A binder for this site on the glycine cleavage system H protein of Paramagnetospirillum magneticum faces a mixed surface. Valines and a phenylalanine offer nonpolar area to bury, but they lie among acidic side chains and exposed backbone groups that are costly to strip of water. Nothing here has been assayed: all structures and effects on binding are computed predictions.

Target sequence: MSSKRFTKDHEWIEVDGDVGTVGISDYAQHALGDVVFVEVPEPGRVVAKGAEAAVVESVKAASEVYSPVSGTVTAGNQAIVDQPGLVNEAAEGAAWFFKLTLSNPGEVADLMDQAAYDAYLKTLE

Starting minibinder: SPSEVARRIREFAREVIEAAERGGFSPDRLSELREAAAQIEGASRKSVRAIVRLMRAVRREALEREERRQ

Structure prediction before any mutation:
């Protein structure tokens, strides 16, 4: 019973109480290739659902990381800024990008659960 | 680590330069690319990102030249 919810842009969110943890899926890190730069949002930044919140750049591409939900950022993951390769190793675990306090918890219901995301990925093959 | 990032970028640059060479880039252009690659070690974050973006553009051109030959 995975608690992760996903966007079509391959972000995931995991909610514990009123705090969400956001990262990119394993599919996304694989498609990007070797990650070399990461930018994460500062604590206190207010983000709207779908707004640019972070940046991930590989040798092959740069991509925006959009927030899956609205909220206020409480932490950015300095570990992946210091060691971007962690994104390739642990995208759906240790390599989370930022945490936020949700301002609209109902937005989580709009996101894909794991089964729906897996089905969506098959449409991209 | 910073050294791991630099290693990944240097390896990418080497592959790009090899592709550019196969694509018929002039010796002057290849020399410029090799000089840019040599500066990755110790360069600022901004400079390294600029080098990566340059190498991505070069890779795109080299691949286009290869496609036209086939």
């Amino acid at each position: 019973m995975s608690s992760k919810r996903f966007t079509k842009d391959h972000e995931w969110i995991e909610v514990d109480g009123d705090v969400g943890t956001v990262g990119i899926s394993d599919y996304a890190q694989h498609a990007l290739g070797d990650v070399v730069f990461v930018e994460v949002p500062e604590p206190g930044r207010v983000v709207a659902k779908g707004a640019e919140a972070a940046v991930v750049e590989s040798v092959k591409a740069a991509s925006e990381v959009y927030s899956p939900v609205s909220g206020t950022v409480t932490a950015g993951n300095q570990a992946i800024v210091d060691q971007p390769g962690l994104v390739n190793e642990a995208a759906e675990g240790a390599a989370w990008f930022f945490k936020l306090t949700l301002s609209n918890p109902g937005e989580v219901a709009d996101l894909m659960d794991q089964a729906a995301y897996d089905a969506y990925l098959k449409t991209l093959e | 680590s910073p050294s791991e990032v630099a290693r990944r970028i240097r390896e990418f640059a080497r592959e790009v330069i090899e592709a550019a060479e196969r694509g018929g880039f002039s010796p002057d252009r290849l020399s410029e690319l090799r000089e840019a690659a040599a500066q990755i070690e110790g360069a600022s974050r901004k400079s390294v990102r600029a080098i990566v973006r340059l190498m991505r553009a070069v890779r795109r051109e080299a691949l286009e030249r290869e496609e036209r030959r086939q």

On binder helix 1, Val5, Ile9 and Phe12 together cover target Val36, Phe37, Val59 and Pro84, while Arg8 supplies hydrogen bonds. On helix 3, Arg45 and Arg49 lie against target Phe37, and Arg49, Arg53 and Arg56 pair with target Glu57. Each variant is built from and compared with the reference, the best design so far, which is initially this one.

Swapping in V5F/R56Y gives a weaker predicted binder. In the reference, Val5 contacts target Val36 and Pro84, and Arg56 bonds to target Glu57 and the Ser58 backbone. The variant has no reliable pose. Tyrosine cannot keep the salt bridge and phenylalanine may crowd its site, so either edit could be responsible.

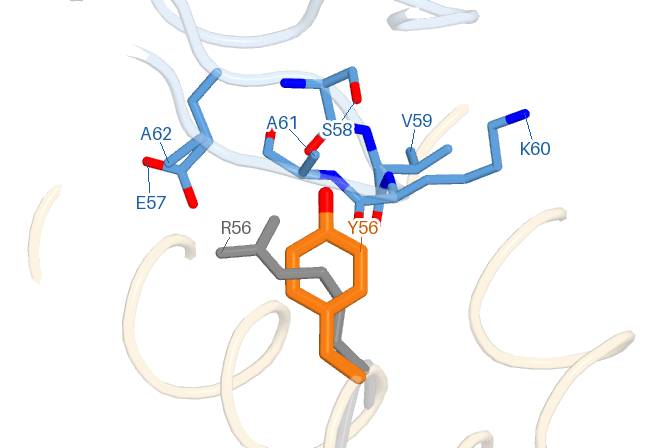
R56Y overlaid on the reference pose, with the old side chain gray, the new one orange and target Glu57 to Ala62 blue. These views use one predicted model apiece and draw its polar contacts as dashes; only those that persist from model to model count as bonds in the text.

For I9R/R53N/R56F, the prediction is weakened binding. Ile9 normally rests on target Val36 and Phe37, while both arginines pair with target Glu57. The model cannot place this variant with confidence, plausibly because charge is added at a nonpolar patch and removed opposite an acid.

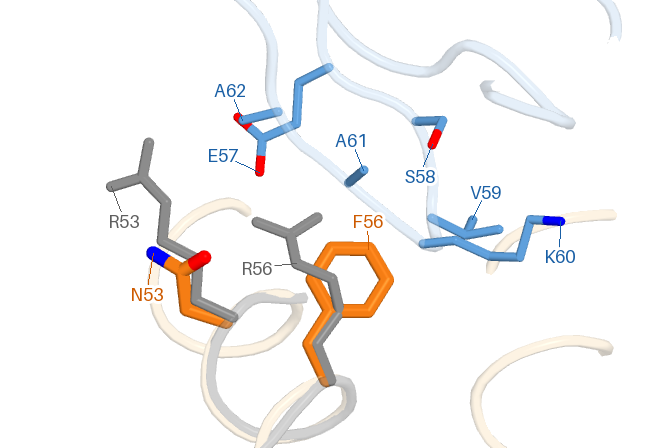
R56F and R53N overlaid on the reference pose, beside target Glu57 to Ala62.

The I9V/R45K/V48H variant is expected to bind less well than the reference. All three original residues meet target Phe37, Val48 only marginally. No dependable pose emerges, but a shorter side chain, a lost guanidinium group and a polar imidazole may together cover that ring poorly.

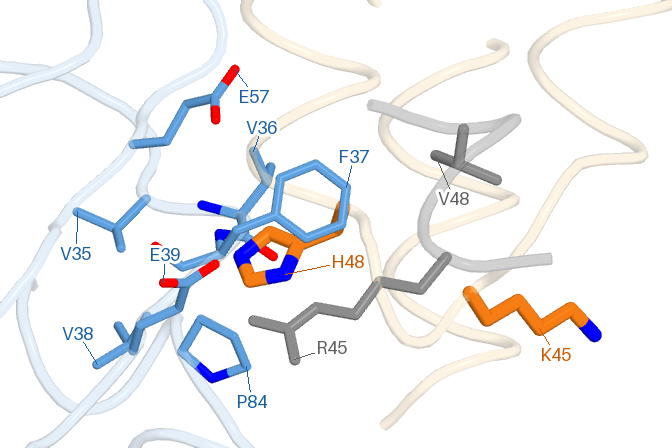
R45K and V48H overlaid on the reference pose, near target Val36, Phe37 and Glu39.

With I9S/V48R/R56E, the binder ends up far weaker in the prediction, and its placement is uncertain. Glutamate at position 56 would face target Glu57, turning attraction into repulsion. Serine would also give up the packing of Ile9 against target Val36 and Phe37, while Arg48 adds bulk and charge nearby.

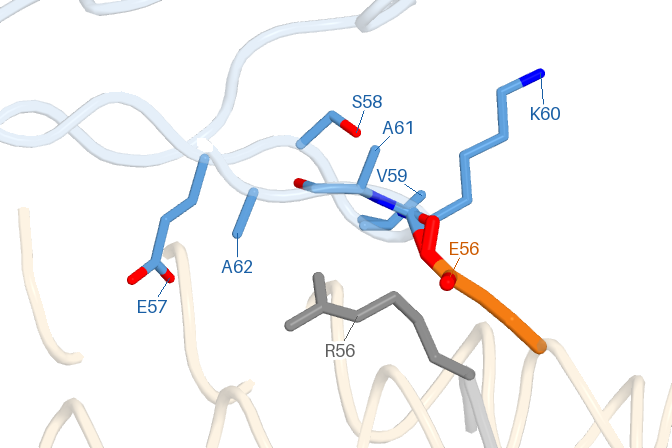
R56E with target Glu57 to Ala62.

The computed call on R8Y/I9L/R49Y is unchanged binding, so the edits are not kept. The pose, however, differs. Position 8 trades hydrogen bonds with target Asn88 and the Val35 backbone for one with Glu57, and Leu9 has no steady contact. Position 49 leaves target Phe37, Glu39 and Glu57 for Val36, Gln83, Pro84 and the Gly85 backbone. The new tyrosine contacts apparently offset the losses.

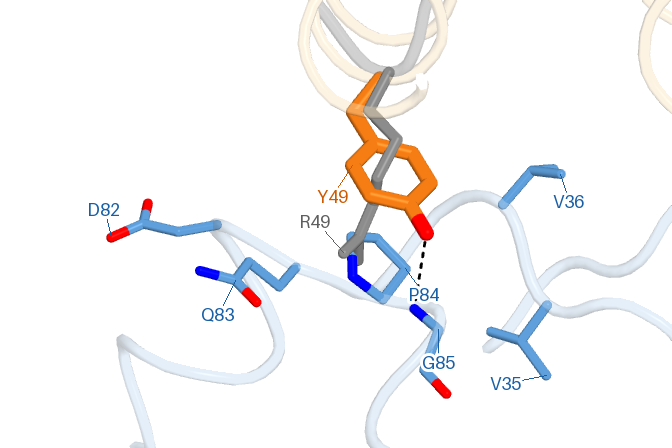
R49Y with the old binder overlaid on the variant's pose, near target Val36, Gln83, Pro84 and Gly85.

For the F12L/R56Q variant, modelled binding falls below that of the reference. Both original side chains lie against target Val59. Leucine offers less surface, and neutral glutamine cannot form a salt bridge with target Glu57, although no reliable pose is available to support either explanation.

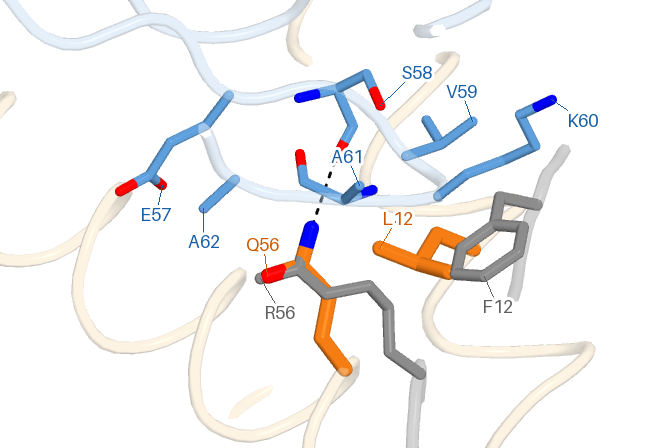
R56Q and F12L with target Glu57 to Ala62.

Introducing V5N/R8Y/R49Y lowers predicted affinity and leaves the pose unresolved. The same tyrosines are tolerated alongside I9L, which casts suspicion on polar Asn5, placed where valine meets target Val36 and Pro84. The two variants also differ at position 9, so the cause is not isolated.

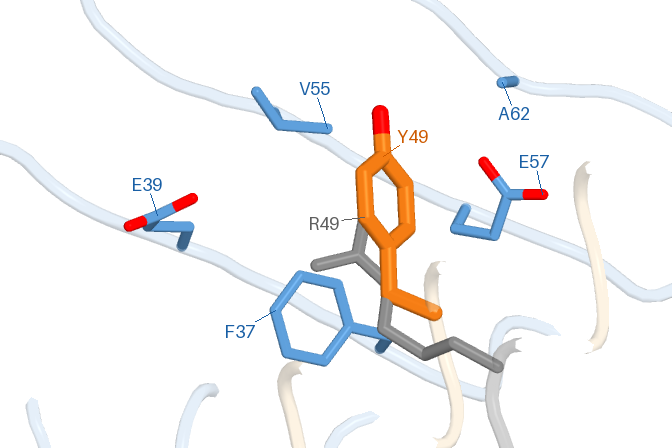
R49Y with target Phe37, Glu39, Val55 and Glu57.

For I9V/R53P, predicted binding is unchanged, and the reference stays. Val9 only grazes target Val36, and Pro53 gives up the salt bridge to target Glu57. Binder Arg45 shifts from target Phe37 to the Val81 backbone. Ile9 and Arg53 thus seem dispensable here, even though proline usually strains a helix.

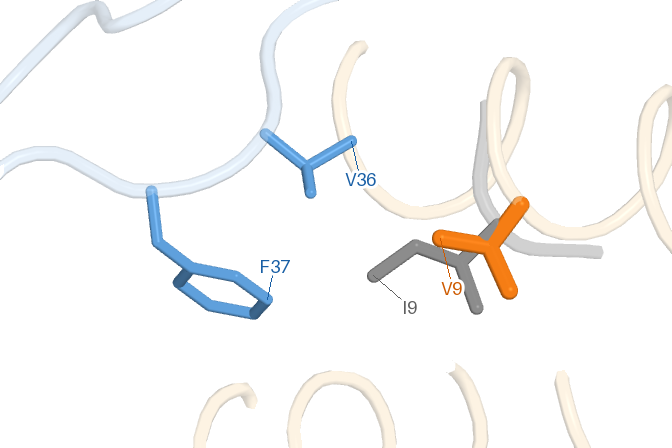
I9V with target Val36 and Phe37.

The S1M/K46R/L63E variant is computed to bind more weakly than the reference, with no settled pose. Ser1, at the binder's N-terminus, only brushes target Asp82 and Gln83, and Lys46 and Leu63 on helix 3 make no steady contact. The contacts do not explain this result.

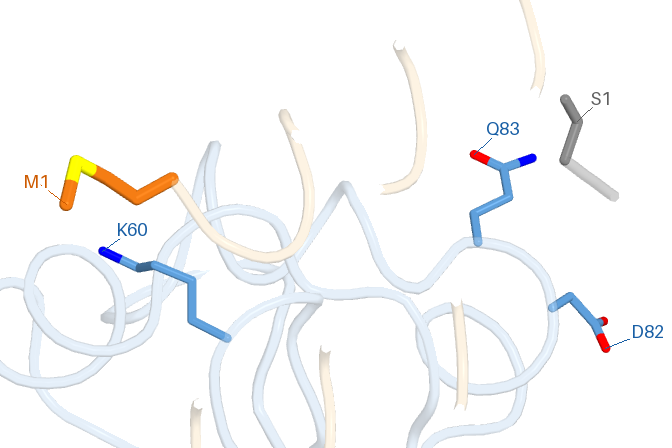
S1M overlaid on the reference pose, with target Lys60, Asp82 and Gln83.

Swapping in R8T/R45L/R49W leaves a weaker predicted binder that cannot be placed reliably. Threonine is probably too short to reach target Val35 and Asn88 as Arg8 does. Leucine and tryptophan could still cover target Phe37, but neither replaces the salt bridges from Arg49 to target Glu39 and Glu57.

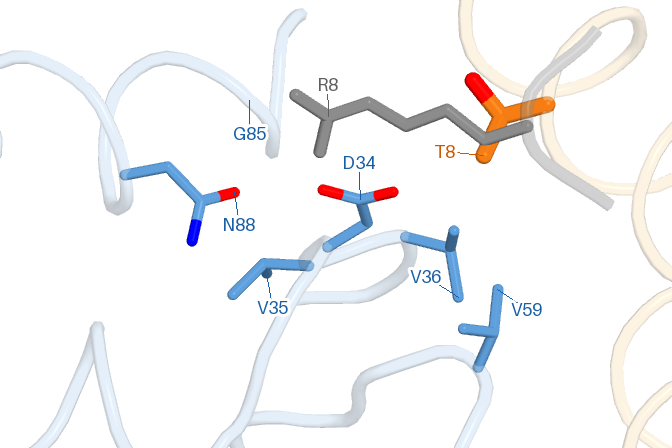
R8T with target Asp34, Val35, Val36 and Asn88.

The prediction for V5R/V48L is greatly improved binding, and this variant becomes the reference. Where Val5 touched target Val36 and Pro84, Arg5 lies along Val36 and Phe37 and hydrogen-bonds to the Val36 backbone. Its long stem and polar tip appear to suit this strand. Leu48 still only skims target Phe37, and Arg56 gains a hydrogen bond to the target Val59 backbone. Neither edit is tested alone.

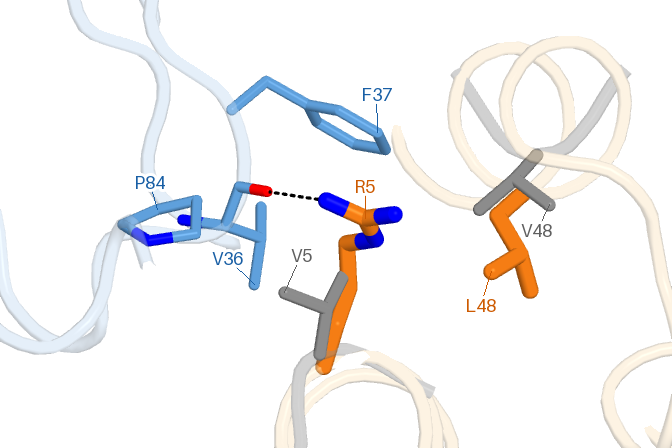
V5R and V48L with target Val36, Phe37 and Pro84.

The R5A/R60Q variant is expected to bind less tightly than this new reference. Ala5 keeps contact with target Val36 but loses Phe37 and the backbone hydrogen bond, the likeliest cost, since binder position 60 on helix 3 has no steady contact either way. New contacts from Ser1 to target Asp82 and from Leu48 to target Phe37 evidently do not compensate.

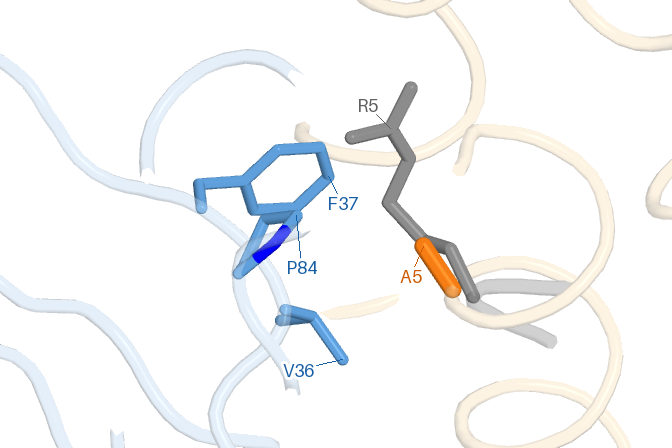
R5A with target Val36, Phe37 and Pro84.

With V52L/R53Q, the binder is modelled to bind much like the reference, which is retained. Position 52 on helix 3 touches target Val59 as either residue. Gln53 loses the salt bridge to target Glu57, Ile9 leaves target Phe37, and Arg56 adds a hydrogen bond to the target Lys60 backbone. Arg53 again looks expendable.

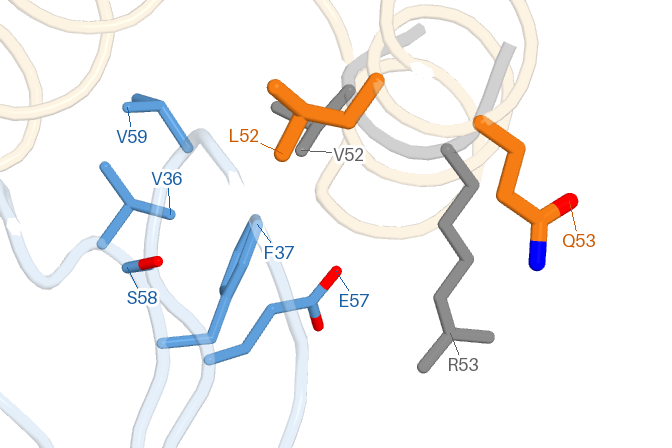
V52L and R53Q with target Val36, Phe37, Glu57 and Val59.

For I9L/R53V/R56Y, the computed call is greatly weakened binding, without a trustworthy pose. The edits alter a contact with target Val36 and Phe37 and remove salt bridges to target Glu57. Because I9L and other replacements of Arg53 occur in tolerated variants, losing Arg56 and its bonds to the target Ser58 and Val59 backbone is the leading suspect.

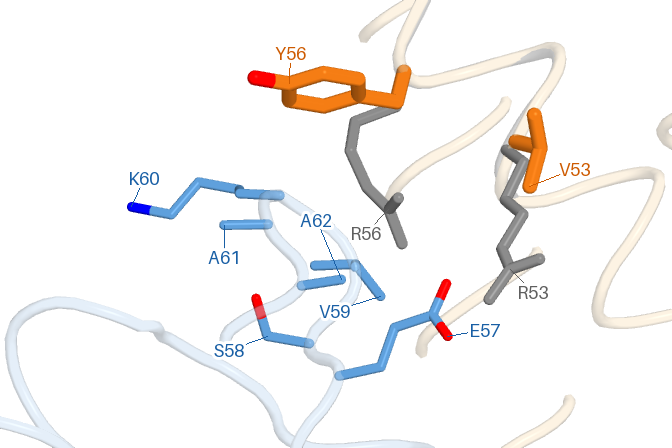
R56Y and R53V overlaid on the reference pose, beside target Glu57 to Ala62.

The R5A/E15R/R60Q variant has stronger predicted binding than the reference and replaces it. Position 5 moves from target Val36 and Phe37 to Asp82 and Pro84, forming a backbone-to-backbone hydrogen bond with Asp82. Binder Phe12, Arg45 and Arg49 gain target Val36, the Val38 backbone and Val55, respectively, while Arg8, Ile9 and Val52 lose target Asp34, Phe37 and Val59. Only E15R separates this variant from R5A/R60Q, so it makes the difference in this background. Yet position 15 on helix 1 has no steady target contact before or after. The charge reversal may act at a distance on this acidic site.

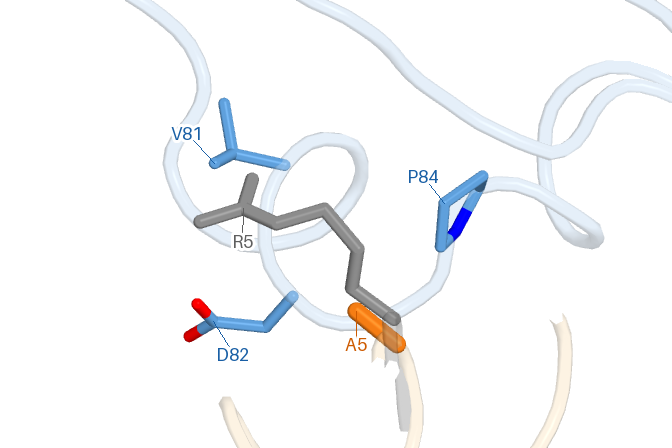
R5A with the old binder overlaid on the variant's pose, near target Val81, Asp82 and Pro84.

Introducing R8M/V52T/R53M makes the binder far weaker in the model, with no convincing pose. Methionine cannot reproduce the hydrogen bonds from Arg8 to target Val35 and Asn88, or the pairing of Arg53 with target Glu57. Threonine also brings a hydroxyl to where Val52 meets target Val36. These costs may add up.

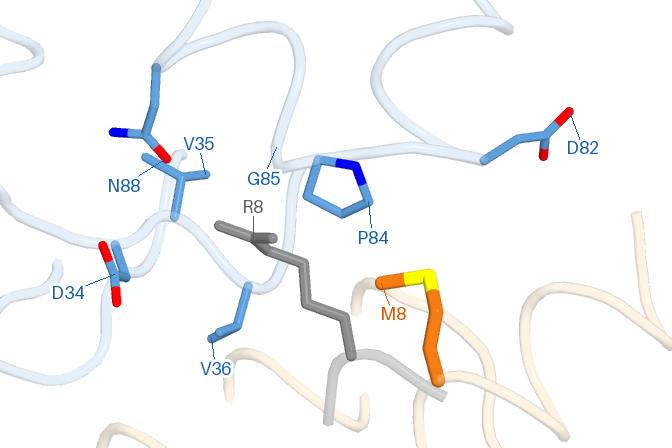
R8M overlaid on the reference pose, near target Val35, Gly85 and Asn88.

For R45E/R53Q/R56Q, predicted binding is sharply weakened and the pose is undetermined. In the reference, Arg45 covers target Phe37 and hydrogen-bonds to the Val38 backbone, whereas glutamate would bring negative charge near target Glu39. The glutamines remove salt bridges to target Glu57, probably compounding the mismatch.

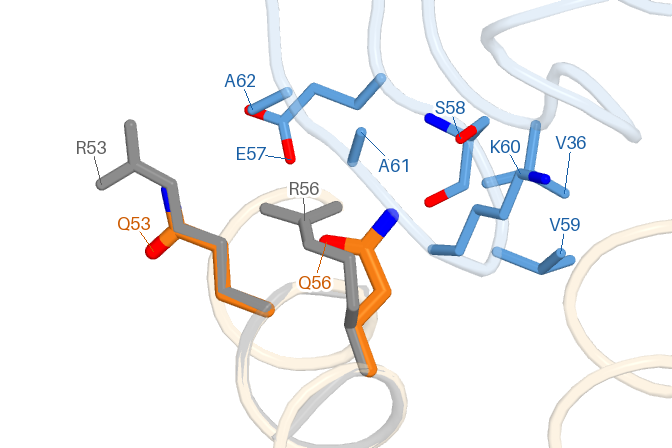
R56Q and R53Q overlaid on the reference pose, beside target Val36 and Glu57 to Ala62.

The best design overall carries V5A/E15R/V48L/R60Q relative to the start. It has a confidently modelled interface and is predicted to bind far more strongly than the starting design.

Final sequence: SPSEAARRIREFARRVIEAAERGGFSPDRLSELREAAAQIEGASRKSLRAIVRLMRAVRQEALEREERRQ

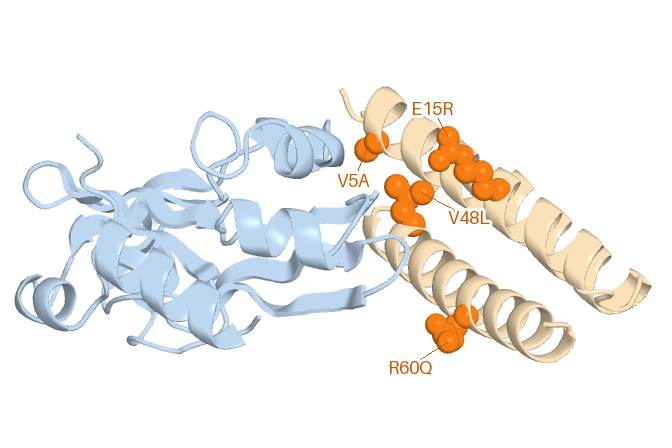
The final complex, with the target pale blue, the binder pale orange and side chains that differ from the start as orange spheres.

The predictions favor a binder that surrounds a nonpolar contact patch with arginines. Phe12, Leu48 and Val52 provide the hydrophobic cover for target Val36, Phe37 and Val59. Arg56 engages target Glu57 and the adjoining backbone, Arg49 bridges target Glu39 and Glu57, and Arg8 and Arg45 bond to the target backbone at Val35 and Val38. Position 5 works as arginine or, with Arg15 present, as alanine against target Asp82 and Pro84. Positive charge is preferred to negative at position 15, while positions 9 and 53 tolerate some change.

The predictions chiefly discourage replacing Arg56 or Arg45, especially with an acid, and the one tolerated replacement of Arg8 and Arg49 comes with a different pose. Because these trends come from combined edits, they support the overall arrangement more firmly than the role of any single residue.